# Mutating a minibinder against FosB

## The starting design

The starting design was a 64-residue minibinder that laid a helix and a strand against its target, the metallothiol transferase FosB from Bacillales. All structures and outcomes described here were computed, and none was measured.

Target sequence: MILGINHLTFSVQNLNDSVDFYVKNLDAKLLYLEKKTAYLELAGIWIALNQEDIPRNEIKFSYTHTAFTIKEEEVQFWYNKLTQNNVKILNGRKRHSEERRSIYFEDPDGHKLELHTGTMKERINFYEKKT

Starting binder: QFRSDDDDKERKALIKRILRRALERGDPELARIRFRDDDDDDDDDRVYEVKTLDDARKLLKRLQ

In silico complex, binder last:
Amino acid sequence: MILGINHLTFSVQNLNDSVDFYVKNLDAKLLYLEKKTAYLELAGIWIALNQEDIPRNEIKFSYTHTAFTIKEEEVQFWYNKLTQNNVKILNGRKRHSEERRSIYFEDPDGHKLELHTGTMKERINFYEKKT
Amino acid sequence: QFRSDDDDKERKALIKRILRRALERGDPELARIRFRDDDDDDDDDRVYEVKTLDDARKLLKRLQ
Repeated sequence: MILGINHLTFSVQNLNDSVDFYVKNLDAKLLYLEKKTAYLELAGIWIALNQEDIPRNEIKFSYTHTAFTIKEEEVQFWYNKLTQNNVKILNGRKRHSEERRSIYFEDPDGHKLELHTGTMKERINFYEKKT
Repeated sequence: QFRSDDDDKERKALIKRILRRALERGDPELARIRFRDDDDDDDDDRVYEVKTLDDARKLLKRLQ
């Protein structure tokens, strides 16, 4: 039986810059740091960063992203923190108020990230009410 | 190797930056790190686990 997410891996151009990004902006904990590899813990999830010298353009074109849960009352705190740190905030899709709130942003390599206040059950309930 | 000392220096600079930021803000969660110091040629790697601001001060002092 699959029991959960074991880890997520991100390919990064500069390992130290990416470690600093996740620690500074998302409160990740740095647990392992080598020359080309770092392991972080973020919200109980193992995040692996692997430094690679590869083109980054294709990351920017994909809708693929990772979403983390935050509380509704913390949205303004996180938005202010990210903007104060000059994190690139992305425009989100237009959504109904019952779809809860999101902050979309990028890490230094253009990996798309989301902070979201809703649950899957709430989203399904919202869509089922529309029918 | 010729560049390995520079890599260790950059790694330690990152750790120092993280520790200093946590101390400046008085927030121990910003310094909750586990750092392996492998500069030592001995078989015993030293592992530092930072959980408090006092731990952060001690590790920062050691990395000076």

On the binder's first helix, Leu14 and Ile18 covered a target helix at Asn16, Val19, Asp20 and Val23, while binder Arg17 and Arg21 formed salt bridges with target Asp20. The binder's first strand lay beside target residues Lys29 to Leu31, with a backbone hydrogen bond from binder Arg34 to target Leu30.

Every mutation was made in the binder, and each mutant was compared with its parent, the best design up to that point.

## E10Y and R11E

In the first helix, Glu10 grazed target Asn16, and Arg11 rested on target Leu33. The mutant was predicted to bind more weakly. It had no reliable pose, so its contacts could not explain the result, although reversing an interface charge was a plausible cause.

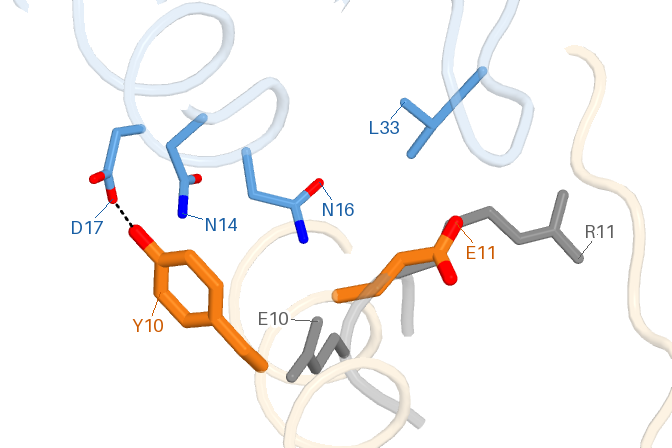
R11E and E10Y near target Asn14, Asn16, Asp17 and Leu33, with old side chains in gray, new ones in orange and target residues in blue. Dashes in these pictures mark polar contacts in a single prediction; the discussion ignores those that don't recur across predictions.

## I15W and I33W

Helix residue Ile15 lightly touched target Leu30 and Leu33, and strand residue Ile33 lay against target Leu30. The calculation disfavored the pair of tryptophans and could not place the binder with confidence. The two large rings may have been too bulky to fit.

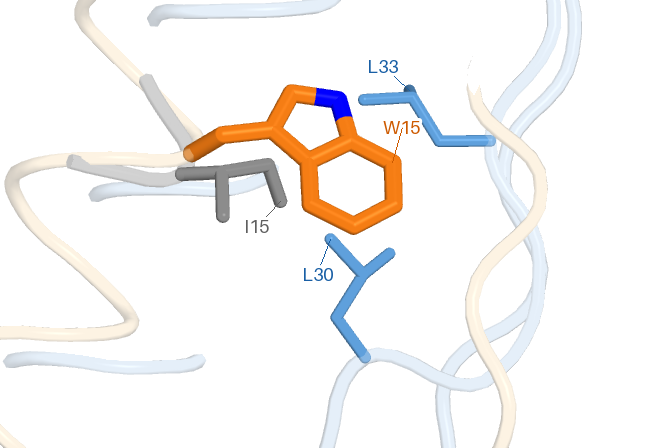
I15W beside target Leu30 and Leu33.

## E10A and R21L

Glu10 only brushed target Asn16, whereas Arg21 paired with target Asp20 and leaned on the like-charged target Lys24. Weaker binding was predicted. No dependable pose emerged, leaving the loss of the salt bridge as only a possible explanation.

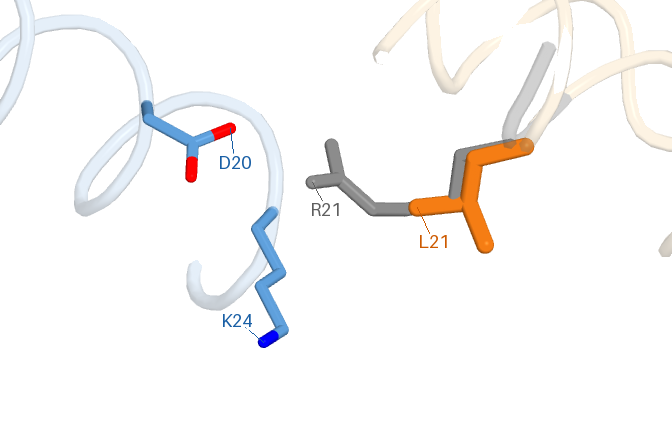
R21L laid onto the parent's pose, with target Asp20 and Lys24.

## E29N and L30H

Loop residue Glu29 made marginal contact with target Lys29, as binder Leu30 did with target Val23 and Asp27. This mutant was predicted to bind far more tightly and became the parent.

The pose shifted. Asn29 hydrogen-bonded to the backbone of target Leu30, while His30 just reached target Leu31. Binder Asp7 and Arg11 gained hydrogen bonds to target Asn16. Binder Arg21 left target Asp20 and Lys24, and binder Arg32 escaped the like charge of target Lys29. The binder's strand now paired with target Leu31 and Leu33. This new alignment probably supplied much of the gain, though neither mutation could be credited alone.

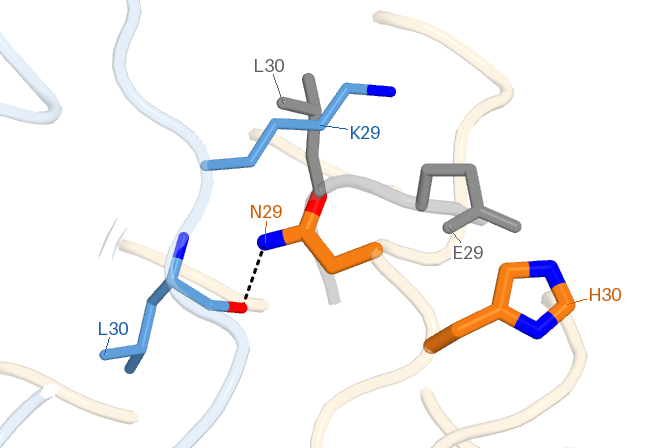
E29N and L30H with target Lys29 and Leu30, the old binder laid onto the new pose.

## R11T and A31T

Arg11 now lay across target Asn16 and Leu33, hydrogen-bonding to that asparagine and to the backbone of target Glu34 and Lys35. Strand residue Ala31 sat against target Leu31. The calculation strongly disfavored the mutant.

Thr11 kept only the bond to target Asn16, presumably being too short to reach the rest. Thr31 added packing and a hydrogen bond at target Leu30, but binder Asn29 lost its bond to that residue's backbone, suggesting competition. Binder Asp7 also lost its bond to target Asn16.

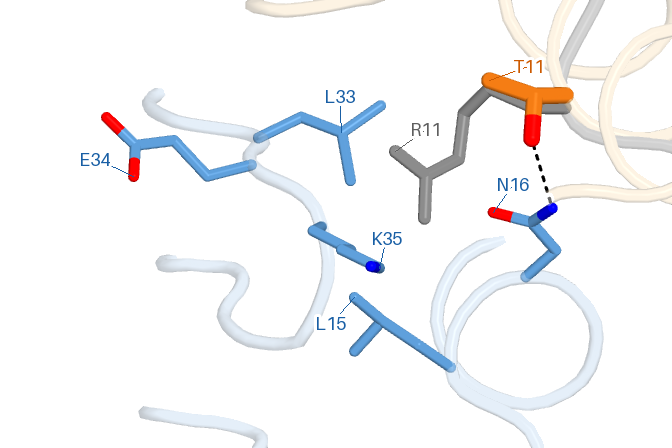
R11T among target Leu15, Asn16, Leu33, Glu34 and Lys35.

## H30T and R32T

On the strand, His30 skimmed target Leu31, while Arg32 made backbone hydrogen bonds with target Leu31 and Leu33 and a salt bridge with target Glu34. Predicted binding was much weaker. Both threonines made only glancing contacts, and binder Arg21 returned to target Asp20 and Lys24. Although threonine generally suits strands, the pairing here appeared to have slipped.

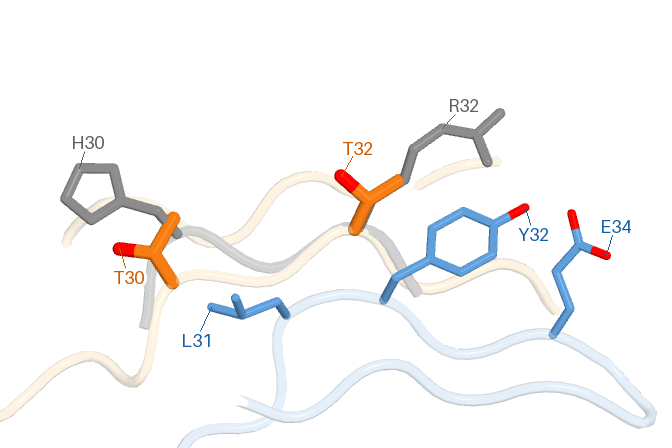
R32T and H30T opposite target Leu31, Tyr32 and Glu34.

## R17L and I18D

On the helix, Arg17 formed a salt bridge with target Asp20, and Ile18 nestled against target Val23 and Leu30. The mutant was predicted to bind far more weakly. Leu17 settled on target Val23 and Lys24, and Asp18 hydrogen-bonded to the backbone of target Leu30. These contacts probably could not repay the cost of losing an ion pair and placing a charge on a hydrophobic patch.

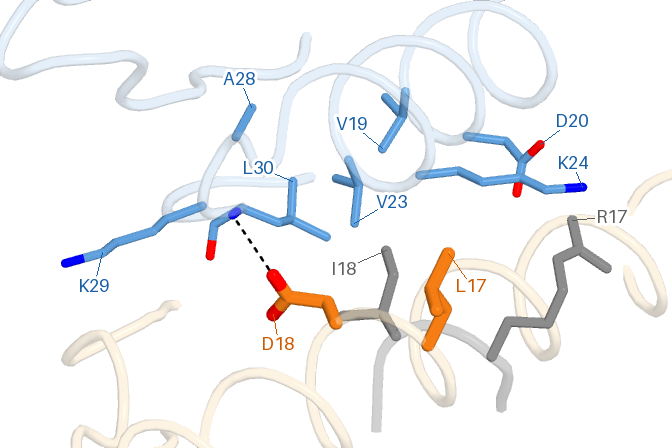
I18D and R17L with target Val19, Asp20, Val23, Lys24 and Leu30 among the surrounding residues.

## L14F and R32N

Leu14 fitted against target Asn16, Val19 and Asp20, while Arg32 paired with the target strand and its Glu34. These mutations were heavily disfavored by the calculation, and no trustworthy pose was found. Phenylalanine may have crowded the helices, or asparagine, a poor strand former, may have loosened the pairing.

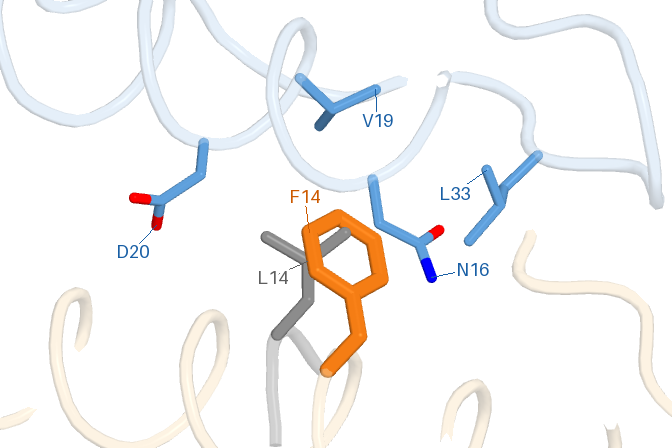
L14F near target Asn16, Val19, Asp20 and Leu33.

## A31P and T52S

Ala31 contacted target Leu31, whereas loop residue Thr52 had no lasting contact with the target. Much weaker binding was predicted, and the binder's placement was uncertain. Proline was the likelier cause, since it lacks an amide hydrogen and tends to distort strands.

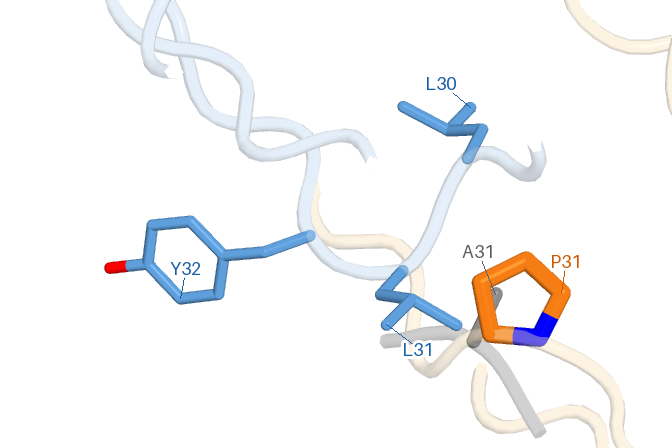
A31P laid onto the parent's pose, beside target Leu30, Leu31 and Tyr32.

## D27F and R32K

Binder Asp27, in a loop, formed a salt bridge with target Lys29, as Arg32 did with target Glu34. The calculation disfavored this combination. Phe27 rested on target Lys29, and Lys32 kept the backbone pairing while lying against target Tyr32. Both salt bridges disappeared, along with the bond from binder Asn29 to target Leu30, and packing apparently did not compensate.

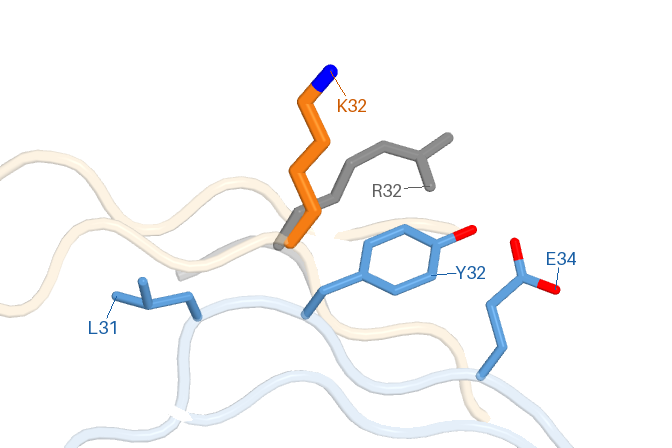
R32K with target Leu31, Tyr32 and Glu34.

## R34K and D38P

Strand residue Arg34 shared a backbone hydrogen bond with target Leu33 and met target Glu34 through packing and a salt bridge. Loop residue Asp38 had no persistent target contact. The mutant was predicted to bind more tightly and replaced the parent.

Lys34 kept the backbone bond and packing without the salt bridge, and Pro38 gained no steady partner. The contacts therefore did not explain the improvement; proline may have stiffened the loop.

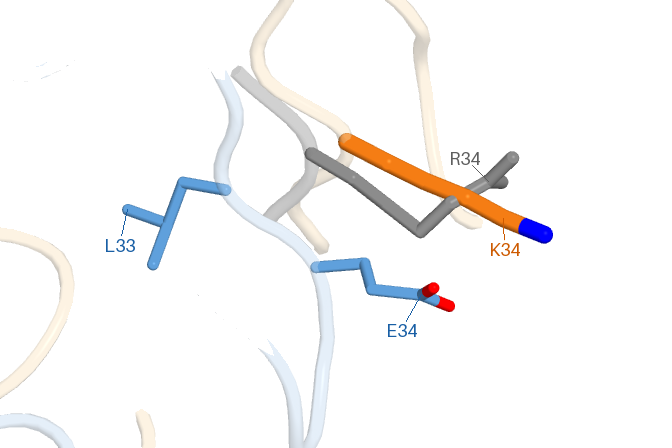
R34K beside target Leu33 and Glu34.

## R3K and D7N

Loop residue Arg3 had no stable target partner, and helix residue Asp7 bonded to target Asn16 through its own backbone. Predicted binding was essentially unchanged, so the parent was kept. Lys3 remained unengaged, while Asn7 added a hydrogen bond to target Asn16 that perhaps merely replaced one to water.

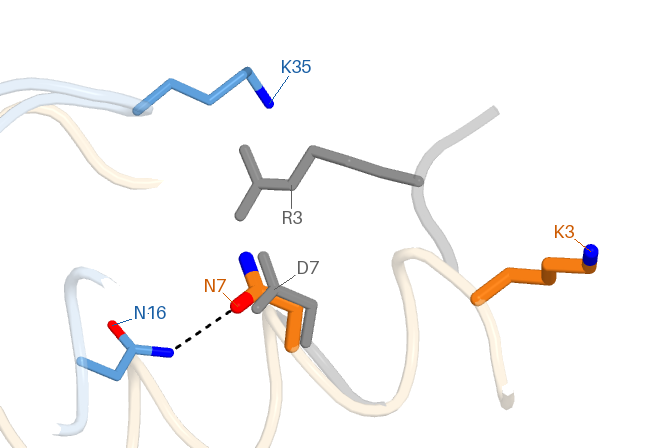
D7N and R3K with target Asn16 and Lys35.

## E10Y and H30I

Glu10 lay at the fringe of target Asn14 and Asn16, and His30 at the fringe of target Leu31. The mutant was predicted to bind more weakly. Tyr10 nevertheless packed against target Asn16 and hydrogen-bonded to target Asp17, while Ile30 remained peripheral. The contacts gave no clear reason for the decline.

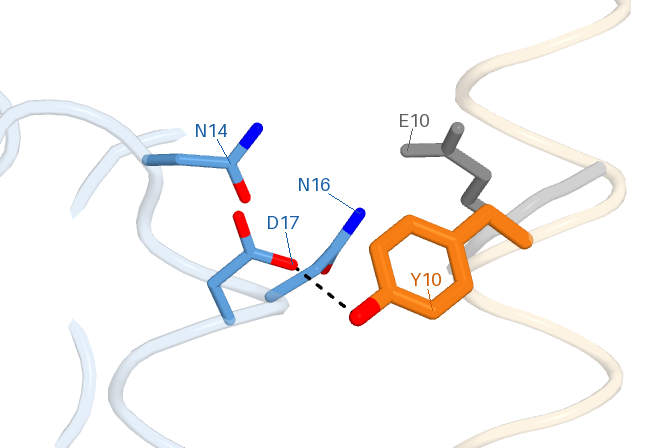
E10Y near target Asn14, Asn16 and Asp17.

## D5A and E49D

Neither Asp5, in the first helix, nor Glu49, in the second strand, consistently touched the target. The calculation showed no real preference, and the parent stayed. The replacements also lay outside the interface, which probably explained the tolerance.

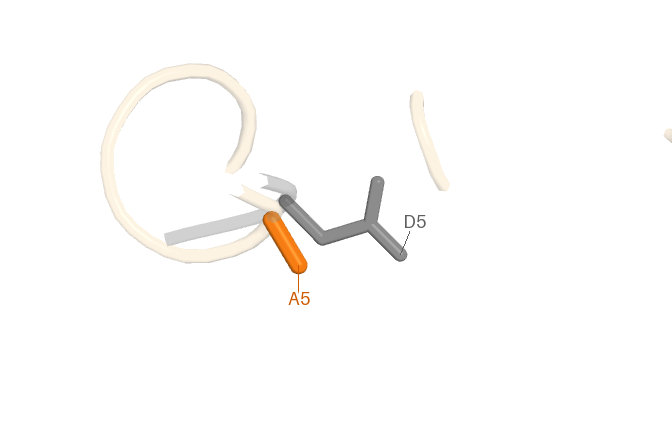
D5A, with no target residue close enough to be drawn.

## R3W and K61A

Arg3 and the second helix's Lys61 both lacked steady target contacts. This mutant was predicted to bind about as tightly as the parent and was not carried forward. Trp3 reached target Lys35, but binder Asp7 lost its bond to target Asn16 and binder Ile18 left target Val23, so gains and losses may have cancelled.

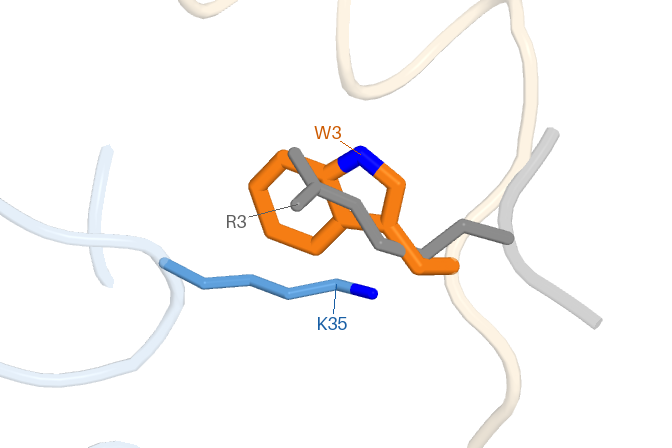
R3W beside target Lys35.

## R3W and R11K

Arg3 was unengaged, whereas Arg11 linked target Asn16 to target Leu33, Glu34 and Lys35. The calculation disfavored the mutant. Trp3 again met target Lys35, and binder Arg25 gained a salt bridge with target Asp27. Lys11 kept arginine's contacts except the hydrogen bond to target Asn16. Because R3W had been tolerated alongside K61A, R11K was the likelier cause: lysine's amine cannot span as many partners as a guanidinium group.

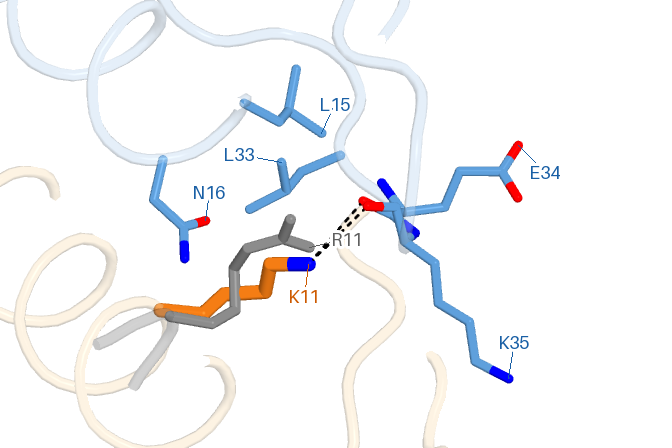
R11K among target Leu15, Asn16, Leu33, Glu34 and Lys35.

## The resulting design

The best design carried E29N, L30H, R34K and D38P. It was predicted to bind far more tightly than the starting design, with a confidently modelled interface.

Final binder: QFRSDDDDKERKALIKRILRRALERGDPNHARIKFRDPDDDDDDDRVYEVKTLDDARKLLKRLQ

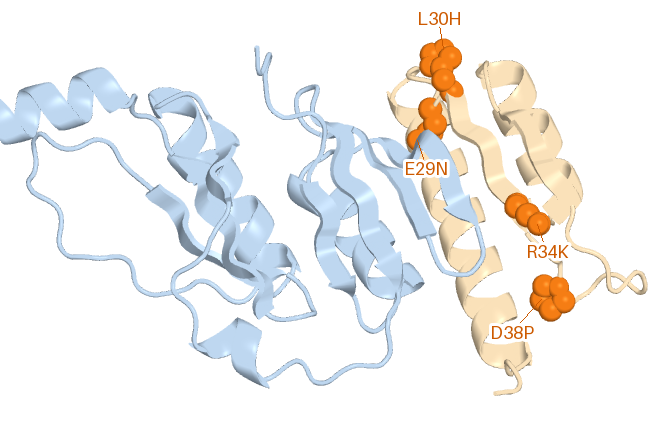
The final complex, with the target in pale blue, the binder in pale orange and side chains that differ from the start as orange spheres.

## What FosB wants from a binder

The predictions favored a binder that gripped both a target helix and the neighboring strand. On the binder's helix, this meant aliphatic side chains: Leu14 on target Val19, Ile15 on target Leu33, and Ile18 on target Val23 and Leu30. Binder Arg11 supplied the reach to join target Asn16 to the backbone of target Glu34 and Lys35. Around this core, binder Arg17, Arg21 and Asp27 complemented the charges of target Asp20, Asp27 and Lys29, respectively.

Along the target strand, the favored binder had polar Asn29 bonding to target Leu30, small Ala31 against target Leu31, and the long, basic Arg32 and Lys34 pairing through their backbones. Salt bridges to target Glu34 appeared dispensable, since the final model had none.

Because mutations came in pairs, individual warnings remained inferences. The calculation disfavored mutants that put aromatic bulk or charge into the aliphatic core, replaced binder Arg11 or Arg32, removed the flanking salt bridges, or placed proline in the paired strand. Extra contacts at the rim brought no predicted gain.